A methionine sat midway along a strand of our target, with a leucine on either side, in a stretch where a binder could lay a strand of its own. The target was an FHA domain-containing protein from Actinomycetes, and the binder a 90-residue miniprotein. All the structures and outcomes here came from computation, and none was measured.

The target's sequence: MTGLSGLRPTGELLRSDRYFKVGQYSVGHRRLLLRSPRDTPQATRVEVHFACVELMLLRPSSQGLVVRSTTDGESRTVLHEHGIEPQEGQYVFALADDLSMGFVISAPPQRHEDESGVDDPSWFGHMVGTR

The starting binder: MKLVITLPSGIVVIADYDEEEEKPKLTVIWPDDTEEVYYHEDLEPVEGEENAYLLPFPGGSARVVVDDEFVSLTVVDENGEEFLLMRKRH

Backbone model:
């Protein structure tokens, strides 16, 4: 049980109509990077990074992405369904409005947006041991 | 350990992996509540991949990979849409 189990992340980190894909993931380092490349010269590159990943349900790419916290009910359903006891600091985050379309159990994600190109390294650094 | 993917069609695929027996079991549940259980001997080994197993089923196909660090379940539906679920082993 976490120390302050009644205090959990709330809200929505990102809601975007843009194309996103899995940029990288590393099971050994428990990290996941989702990326929307720049689609015009005026657009930005958007990245979302998850650390301390325990479980992830992904589609390799999607048109659109929502990254949000889950309700207590949603979280309990996912955790019970998969038989997972999260470590302190891990929570269920949705990758879509419908959890069956994606979720990640991890530390709270971080978002970054910049003008980096397709060949530029991630803001969050290189992931060794990517699978 | 248990991995569950629910497809948009309503088909549910469940992979159970028993760490002691080191054998995956797959259950497919269709929208009409028909259920089929496939034990590891019913699964197709993947040529050249010792720890991967395949199961074609009406409405899609499933692939289970058991690695030293993770267990994964990939399900592809009738339309070719792919869902990947990965869980770290302890």
């Amino acid at each position: 049980m976490t120390g302050l189990s009644g205090l959990r992340p709330t809200g929505e980190l990102l809601r975007s109509d843009r194309y996103f894909k899995v940029g990288q993931y590393s099971v050994g380092h428990r990290r996941l990077l989702l990326r929307s490349p720049r689609d015009t010269p005026q657009a930005t590159r958007v990245e979302v990074h998850f650390a301390c990943v325990e479980l992830m349900l992904l589609r390799p790419s999607s048109q659109g992405l929502v990254v949000r916290s889950t309700t207590d009910g949603e979280s309990r359903t996912v955790l019970h369904e998969h038989g997972i006891e999260p470590q302190e600091g891990q929570y269920v985050f949705a990758l879509a409005d419908d959890l069956s379309m994606g979720f990640v159990i991890s530390a709270p994600p971080q978002r970054h947006e910049d003008e980096s190109g397709v060949d530029d390294p991630s803001w969050f650094g290189h992931m060794v041991g990517t699978r | 350990m248990k991995l569950v993917i629910t497809l948009p069609s309503g088909i549910v695929v469940i992979a159970d992996y028993d760490e002691e027996e080191e054998k995956p079991k797959l259950t497919v549940i269709w929208p009409d509540d028909t259920e089929e259980v496939y034990y590891h001997e019913d699964l197709e080994p993947v040529e050249g991949e010792e720890n991967a197993y395949l199961l074609p089923f009406p409405g899609g196909s499933a692939r289970v990979v058991v690695d030293d660090e993770f267990v994964s379940l990939t399900v592809v539906d009738e339309n070719g849409e792919e869902f990947l679920l990965m869980r770290k082993r302890h």

That methionine was Met56. The binder's last strand ran beside it, its residues 84, 86 and 88 making backbone hydrogen bonds with the target's Leu58, Met56 and Glu54. A script chose substitutions in the binder, and each variant was compared with the baseline, the best design up to that point.

## Positions 2 and 87

We began with glutamine in place of Lys2, which grazed the target's Glu81 and His82, and histidine in place of Arg87. That arginine lay against the target's Leu55 and Ile84 and hydrogen-bonded to the backbone of its His82 and Gly83. With both applied, predicted binding weakened greatly, and no reliable bound arrangement emerged. Histidine may have been too short to reach those backbone groups.

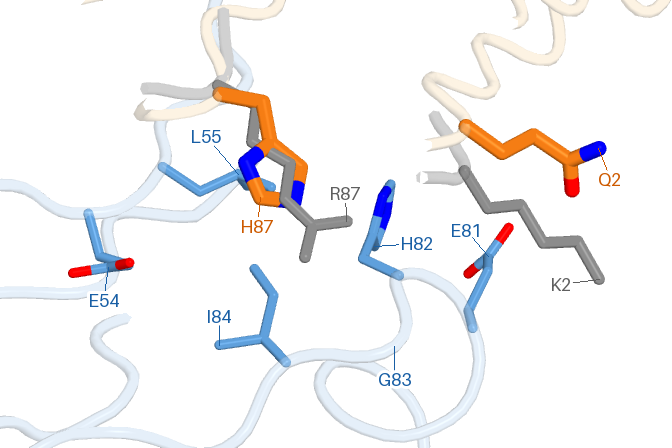
His87 and Gln2 near the target's Leu55, His82 and Gly83, with old side chains gray, new ones orange and target residues blue. Throughout, dashed lines are the polar contacts of just the one model drawn; the text goes by what most predictions agree on, which may be fewer bonds.

## Positions 70 and 76

Next came glutamine in place of Phe70, which touched the target's Val27 and Arg131, and isoleucine in place of Val76, which had no lasting target contact. The bottom line was improved predicted binding, and both substitutions entered the baseline. Gln70 kept only Val27, and Ile76 stayed clear of the target, so the contacts did not explain the gain.

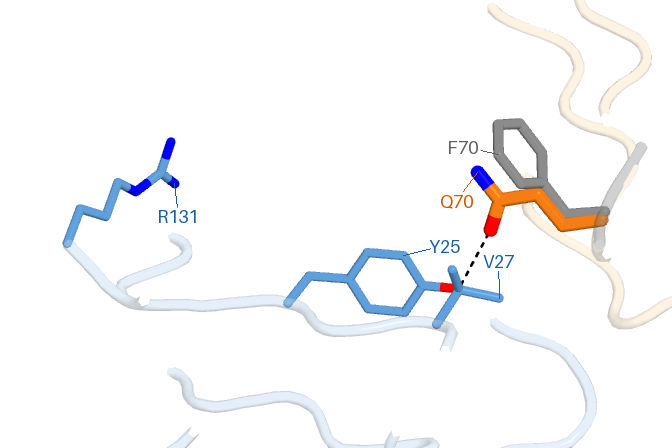
Glutamine in place of Phe70, near the target's Val27 and Arg131.

## Positions 82 and 83

This variant had proline in place of Glu82 and glutamine in place of Phe83, which had rested on the target's Pro60 and Arg59, respectively. The modelled hold became far looser, with no trustworthy placement. Proline may have distorted the strand, or glutamine may have been a poor replacement for the ring covering Arg59.

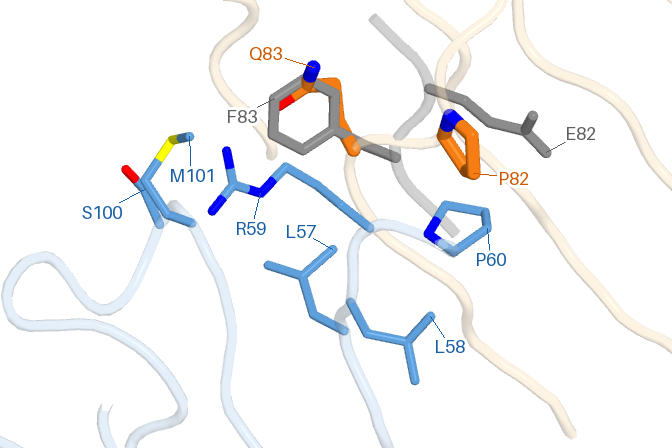
Pro82 and Gln83, overlaid on the baseline's pose, near the target's Arg59 and Pro60.

## Positions 86 and 87

Here we had isoleucine in place of Met86, which touched the target's Tyr25 and Met56, and leucine in place of Arg87, the link to its His82 and Gly83. Against the baseline, this was predicted to be a much poorer binder, and it could not be placed with confidence. Leucine's side chain cannot make arginine's hydrogen bonds, though the branched isoleucine might also have fitted badly.

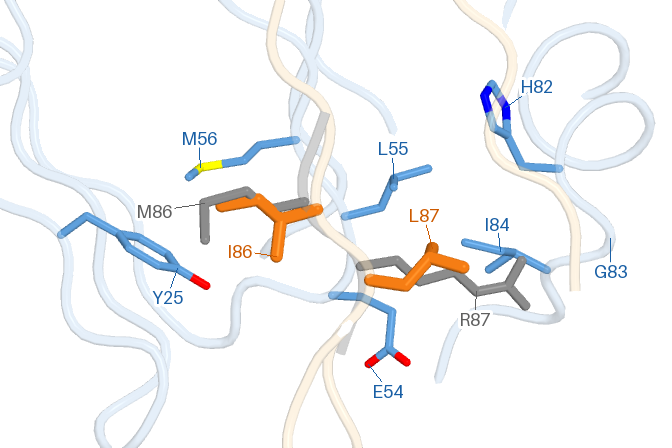
Ile86 and Leu87, overlaid on the baseline's pose, near the target's Met56, His82 and Gly83.

## Positions 2 and 85

Then came arginine in place of Lys2, at the fringe of the target's Glu81 and His82, and histidine in place of Leu85, which nestled against its Leu55 and Leu57. In our screen, the pair was predicted to weaken binding severely, leaving no convincing complex. A polar ring probably suited those two leucines poorly.

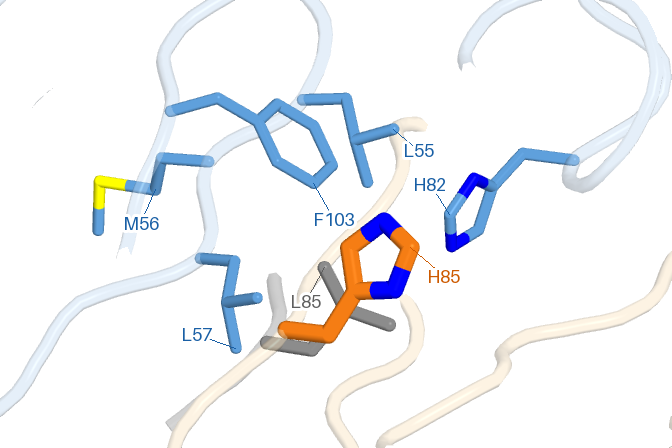
Histidine in place of Leu85, overlaid on the baseline's pose, near the target's Leu55 and Leu57.

## Positions 81 and 88

Now take tyrosine in place of the binder's Glu81, which formed a salt bridge with the target's Arg59, and leucine in place of Lys88, which touched its Arg30 and Glu54. With these applied, predicted binding strengthened, and both were carried forward. Tyr81 reached the target's Leu99, Leu88 kept the lysine's contacts, and the binder's His90 met Glu54, although its Val4 lost a backbone hydrogen bond to the target's His82. Either new hydrophobic contact or the removal of a positive charge beside Arg30 could have helped.

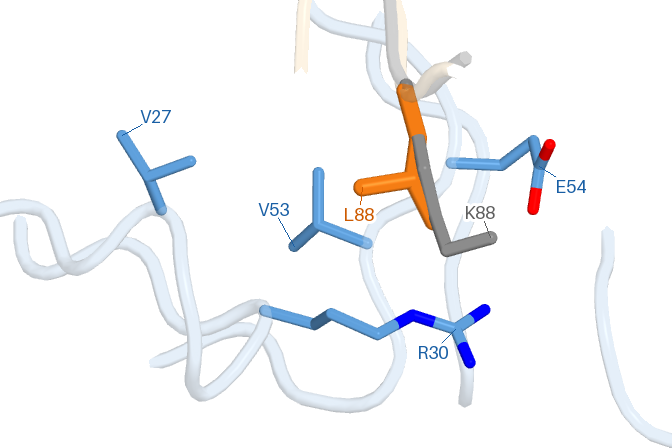
Leucine in place of Lys88, near the target's Arg30 and Glu54.

## Positions 6 and 81

The next pair was leucine in place of Thr6, which brushed the target's Glu81, and phenylalanine in place of Tyr81, which rested on its Leu99. The upshot was far poorer predicted binding. Phe81 still touched Leu99, Leu6 made no consistent contact, and the binder's Lys2 gained a backbone hydrogen bond to the target's His82. None of this accounted for the drop.

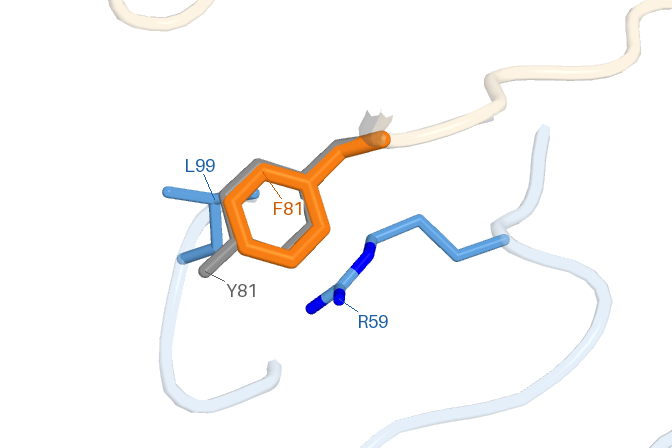
Phenylalanine in place of Tyr81, near the target's Arg59 and Leu99.

## Positions 2 and 84

This variant put arginine in place of Lys2, still just skimming the target's Glu81 and His82, and phenylalanine in place of Leu84, which paired with its Leu58. The modelled hold became tighter, and both joined the baseline. Arg2 made a backbone hydrogen bond to His82, while Phe84 kept Leu58 and added the target's Tyr25. The larger ring plausibly bridged those two side chains, though the credit could not be divided.

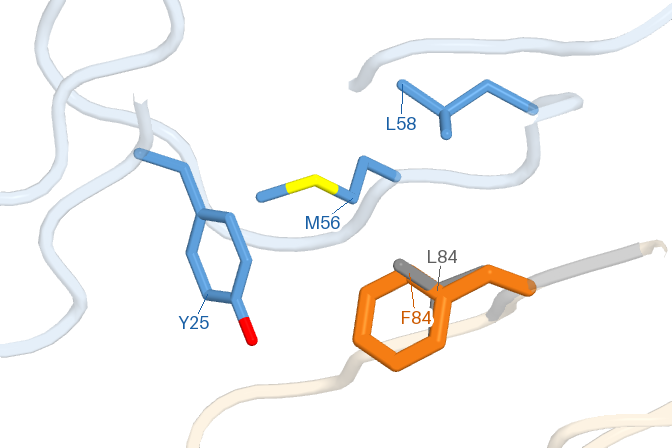
Phenylalanine in place of Leu84, near the target's Tyr25 and Leu58.

## Positions 85 and 88

We then saw histidine in place of Leu85, against the target's Leu55 and Leu57, and alanine in place of Leu88, against its Arg30 and Glu54. Compared with the baseline, the binder was predicted to be far poorer, and no dependable pose was found. His85 had now accompanied two such losses, suggesting that this pair of target leucines needed a nonpolar partner.

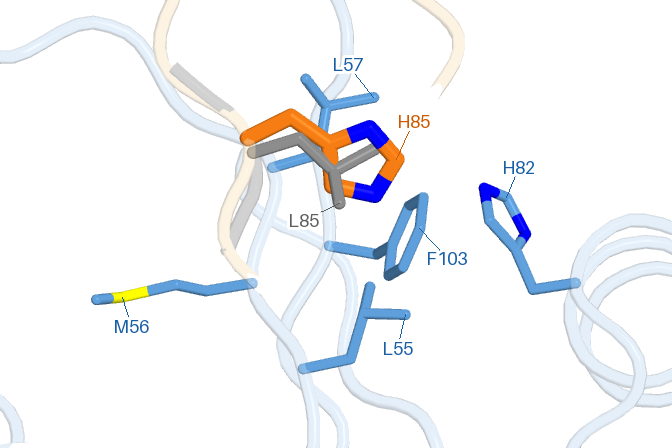
Histidine in place of Leu85, near the target's Leu55, Leu57 and His82.

## Positions 84 and 88

Here it was isoleucine in place of Phe84, which spanned the target's Tyr25 and Leu58, and phenylalanine in place of Leu88, beside its Arg30 and Glu54. The screen predicted roughly unchanged binding, so the baseline stayed. Ile84 traded Tyr25 for the target's Pro60, and Phe88 added its Val27, Val53 and Met56. The binder's Met86 picked up Tyr25, while its His90 lost Glu54. Gains and losses may have cancelled.

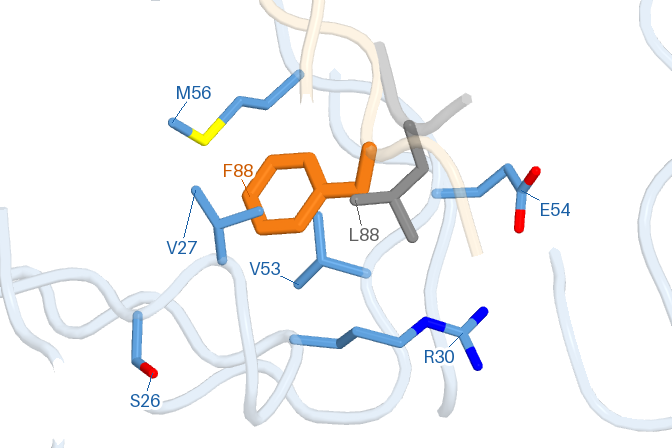
Phenylalanine in place of Leu88, near the target's Val27, Arg30, Val53 and Met56.

## Positions 2 and 88

Consider lysine in place of Arg2, which hydrogen-bonded to the target's His82, and isoleucine in place of Leu88, the neighbor of its Arg30 and Glu54. With both applied, binding was expected to persist much as before, and neither was kept. Lys2 touched His82 without the hydrogen bond. Ile88 exchanged Arg30 for the target's Val27 but retained the backbone bond to Glu54, which perhaps mattered more than side-chain shape.

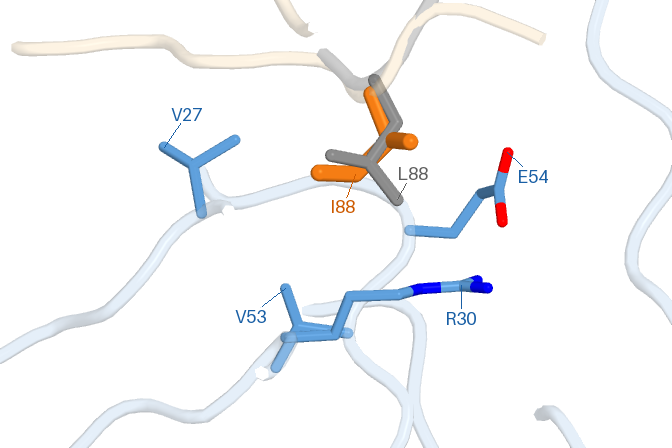
Isoleucine in place of Leu88, near the target's Val27, Arg30 and Glu54.

## Positions 84 and 87

Next was arginine in place of Phe84, which covered the target's Tyr25 and Leu58, with tyrosine in place of Arg87, bonded to its His82 and Gly83. The bottom line was much poorer predicted binding, without a credible bound structure. A charge beside Leu58 may have been costly, but this was also the third replacement of Arg87 to end this way.

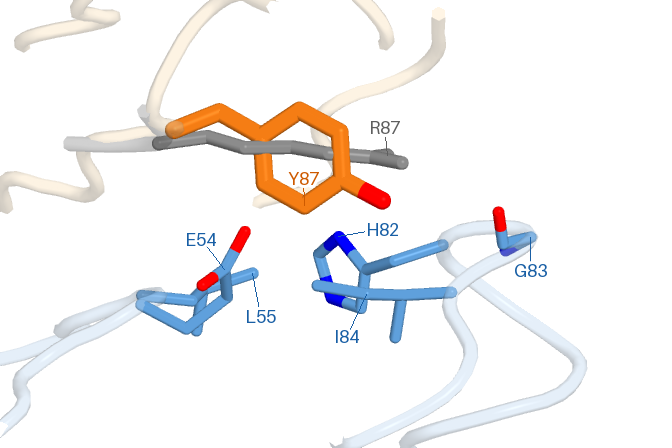
Tyrosine in place of Arg87, overlaid on the baseline's pose, near the target's Leu55, His82 and Gly83.

## Positions 82 and 84

The change here was lysine in place of Glu82, beside the target's Pro60, and histidine in place of Phe84, against its Tyr25 and Leu58. The modelled hold was looser. Lys82 kept Pro60, but His84 retained only the backbone bond to Leu58. The binder's Gln70 and Met86 took up contact with Tyr25, apparently without making up for the lost hydrophobic packing. Reversing the charge at 82 may also have contributed.

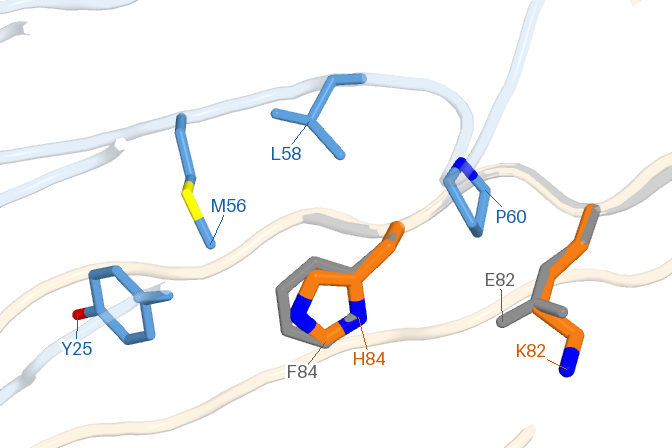
His84 and Lys82 near the target's Tyr25, Leu58 and Pro60.

## Positions 2 and 69

Then we had methionine in place of Arg2, bonded to the target's His82, and lysine in place of Glu69, which grazed its Val27 and Gly28. Against the baseline, this was predicted to be a poorer binder. Both new residues made only glancing contact, and the binder's Arg2 bond and Val4 packing at His82 disappeared. Weaker contact there, or a positive charge at 69, might have been responsible.

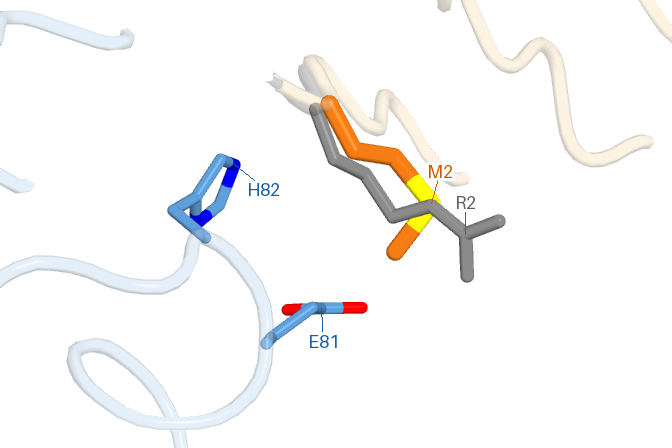
Methionine in place of Arg2, near the target's Glu81 and His82.

## Positions 2 and 4

This variant carried alanine in place of Arg2, the partner of the target's His82, and aspartate in place of Val4, which leaned on its Glu81 and His82. Our screen predicted a steep fall in binding. Ala2 made no lasting contact, and Asp4 brought a negative charge close to the target's Glu81, so repulsion was a likely contributor. The binder's Arg87 also lost its bond to the target's Gly83.

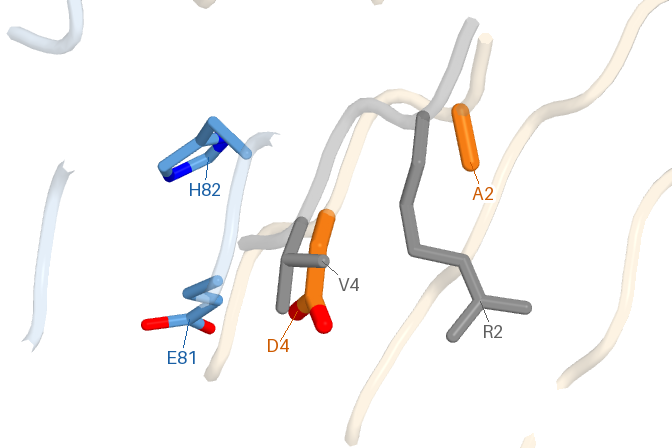
Asp4 and Ala2 near the target's Glu81 and His82.

## Positions 69 and 82

Now take isoleucine in place of Glu69, just within reach of the target's Val27 and Gly28, and aspartate in place of Glu82, against its Pro60. With these applied, predicted binding held about level, and the baseline was retained. Ile69 touched the target's Val27 and Arg131, Asp82 kept Pro60, and the backbone bond to its His82 passed from the binder's Arg2 to Val4. The shorter acid seemed sufficient.

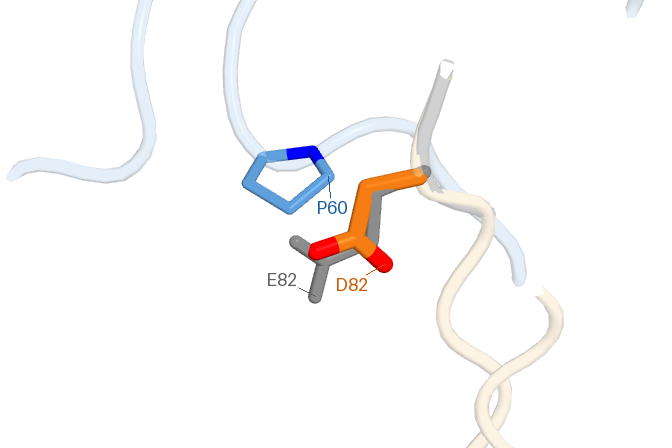
Aspartate in place of Glu82, near the target's Pro60.

## Positions 81 and 82

Here came tryptophan in place of Tyr81 and phenylalanine in place of Glu82, which had touched the target's Leu99 and Pro60, respectively. The upshot was far poorer predicted binding. Both new rings kept those partners, so the contacts offered no explanation. Two bulkier neighbors might have strained the strand.

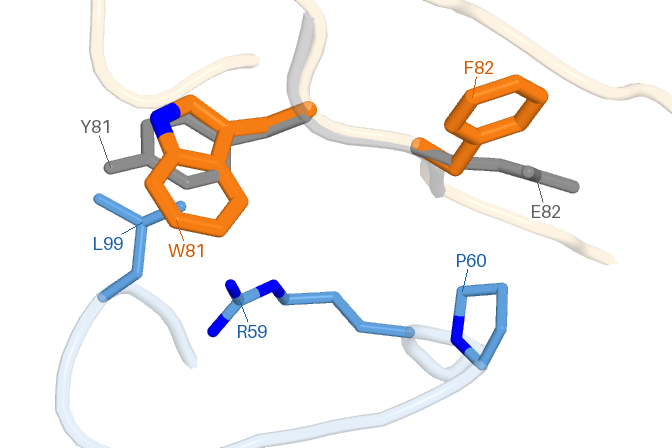
Trp81 and Phe82 near the target's Arg59, Pro60 and Leu99.

## Positions 70 and 88

Another pair was arginine in place of Gln70, beside the target's Val27, and valine in place of Leu88, against its Arg30 and Glu54. The modelled hold was neither clearly tighter nor looser, and the baseline stood. Arg70 kept Val27, while Val88 gave up Arg30 but stayed paired with Glu54. The binder's Glu69 also bonded to the backbone of the target's Gly28. Position 88 again appeared accommodating.

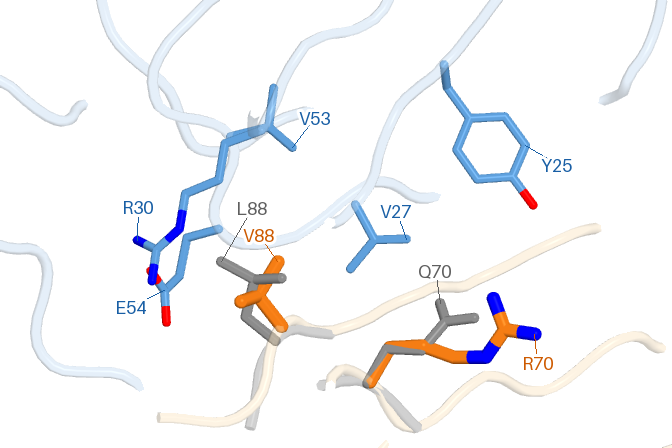
Val88 and Arg70 near the target's Val27, Arg30 and Glu54.

## Positions 3 and 4

This variant had arginine in place of Leu3, which brushed the target's His82, and leucine in place of Val4, which sat against its Glu81 and His82. Against the baseline, it was predicted to be a far poorer binder. Arg3 made no consistent contact and Leu4 only faint ones, while the binder's Arg2 and Arg87 both lost their hydrogen bonds to His82. The new side chains may have shifted the first strand and unsettled that corner.

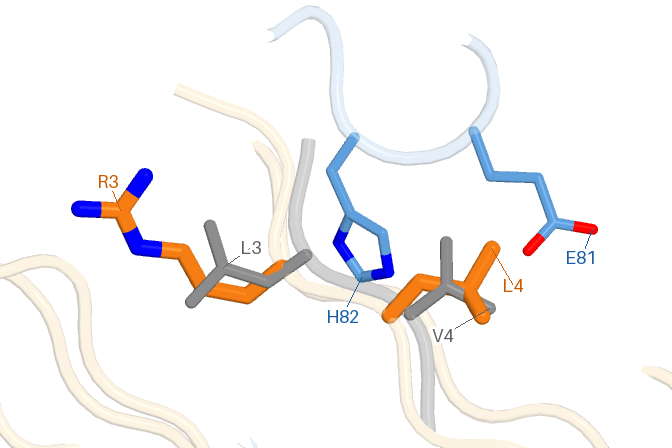
Leu4 and Arg3 near the target's Glu81 and His82.

## What the target wanted

The best design carried Arg2, Gln70, Ile76, Tyr81, Phe84 and Leu88. It was predicted to bind far better than the start, with a confidently modelled interface.

Its sequence: MRLVITLPSGIVVIADYDEEEEKPKLTVIWPDDTEEVYYHEDLEPVEGEENAYLLPFPGGSARVVVDDEQVSLTVIDENGYEFFLMRLRH

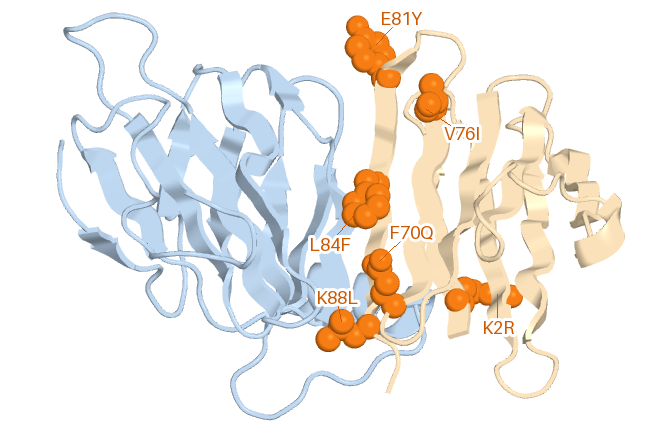
The final complex, with the target pale blue, the binder pale orange and side chains that differ from the start as orange spheres.

Substitutions always came in pairs, so each preference is an inference. The predictions favored a binder strand paired through positions 84, 86 and 88 with the target's Leu58, Met56 and Glu54. Along it, they favored a hydrophobic residue such as phenylalanine at 84, leucine at 85 against the target's Leu55 and Leu57, and arginine at 87 reaching the backbone of its His82 and Gly83. Phe83 and Met86 were each replaced only once, in pairs that fared badly, and seemed worth keeping.

At the edges, the predictions favored the binder's Tyr81 against the target's Leu99, an acid at 82, and arginine or lysine at 2 with valine at 4 near the target's His82. Position 88 accepted leucine, isoleucine, valine or phenylalanine, and position 70 glutamine or arginine.

The predictions argued against polar or charged residues at 84 and 85, replacing Arg87, proline or extra bulk at 81 and 82, and a negative charge facing the target's Glu81.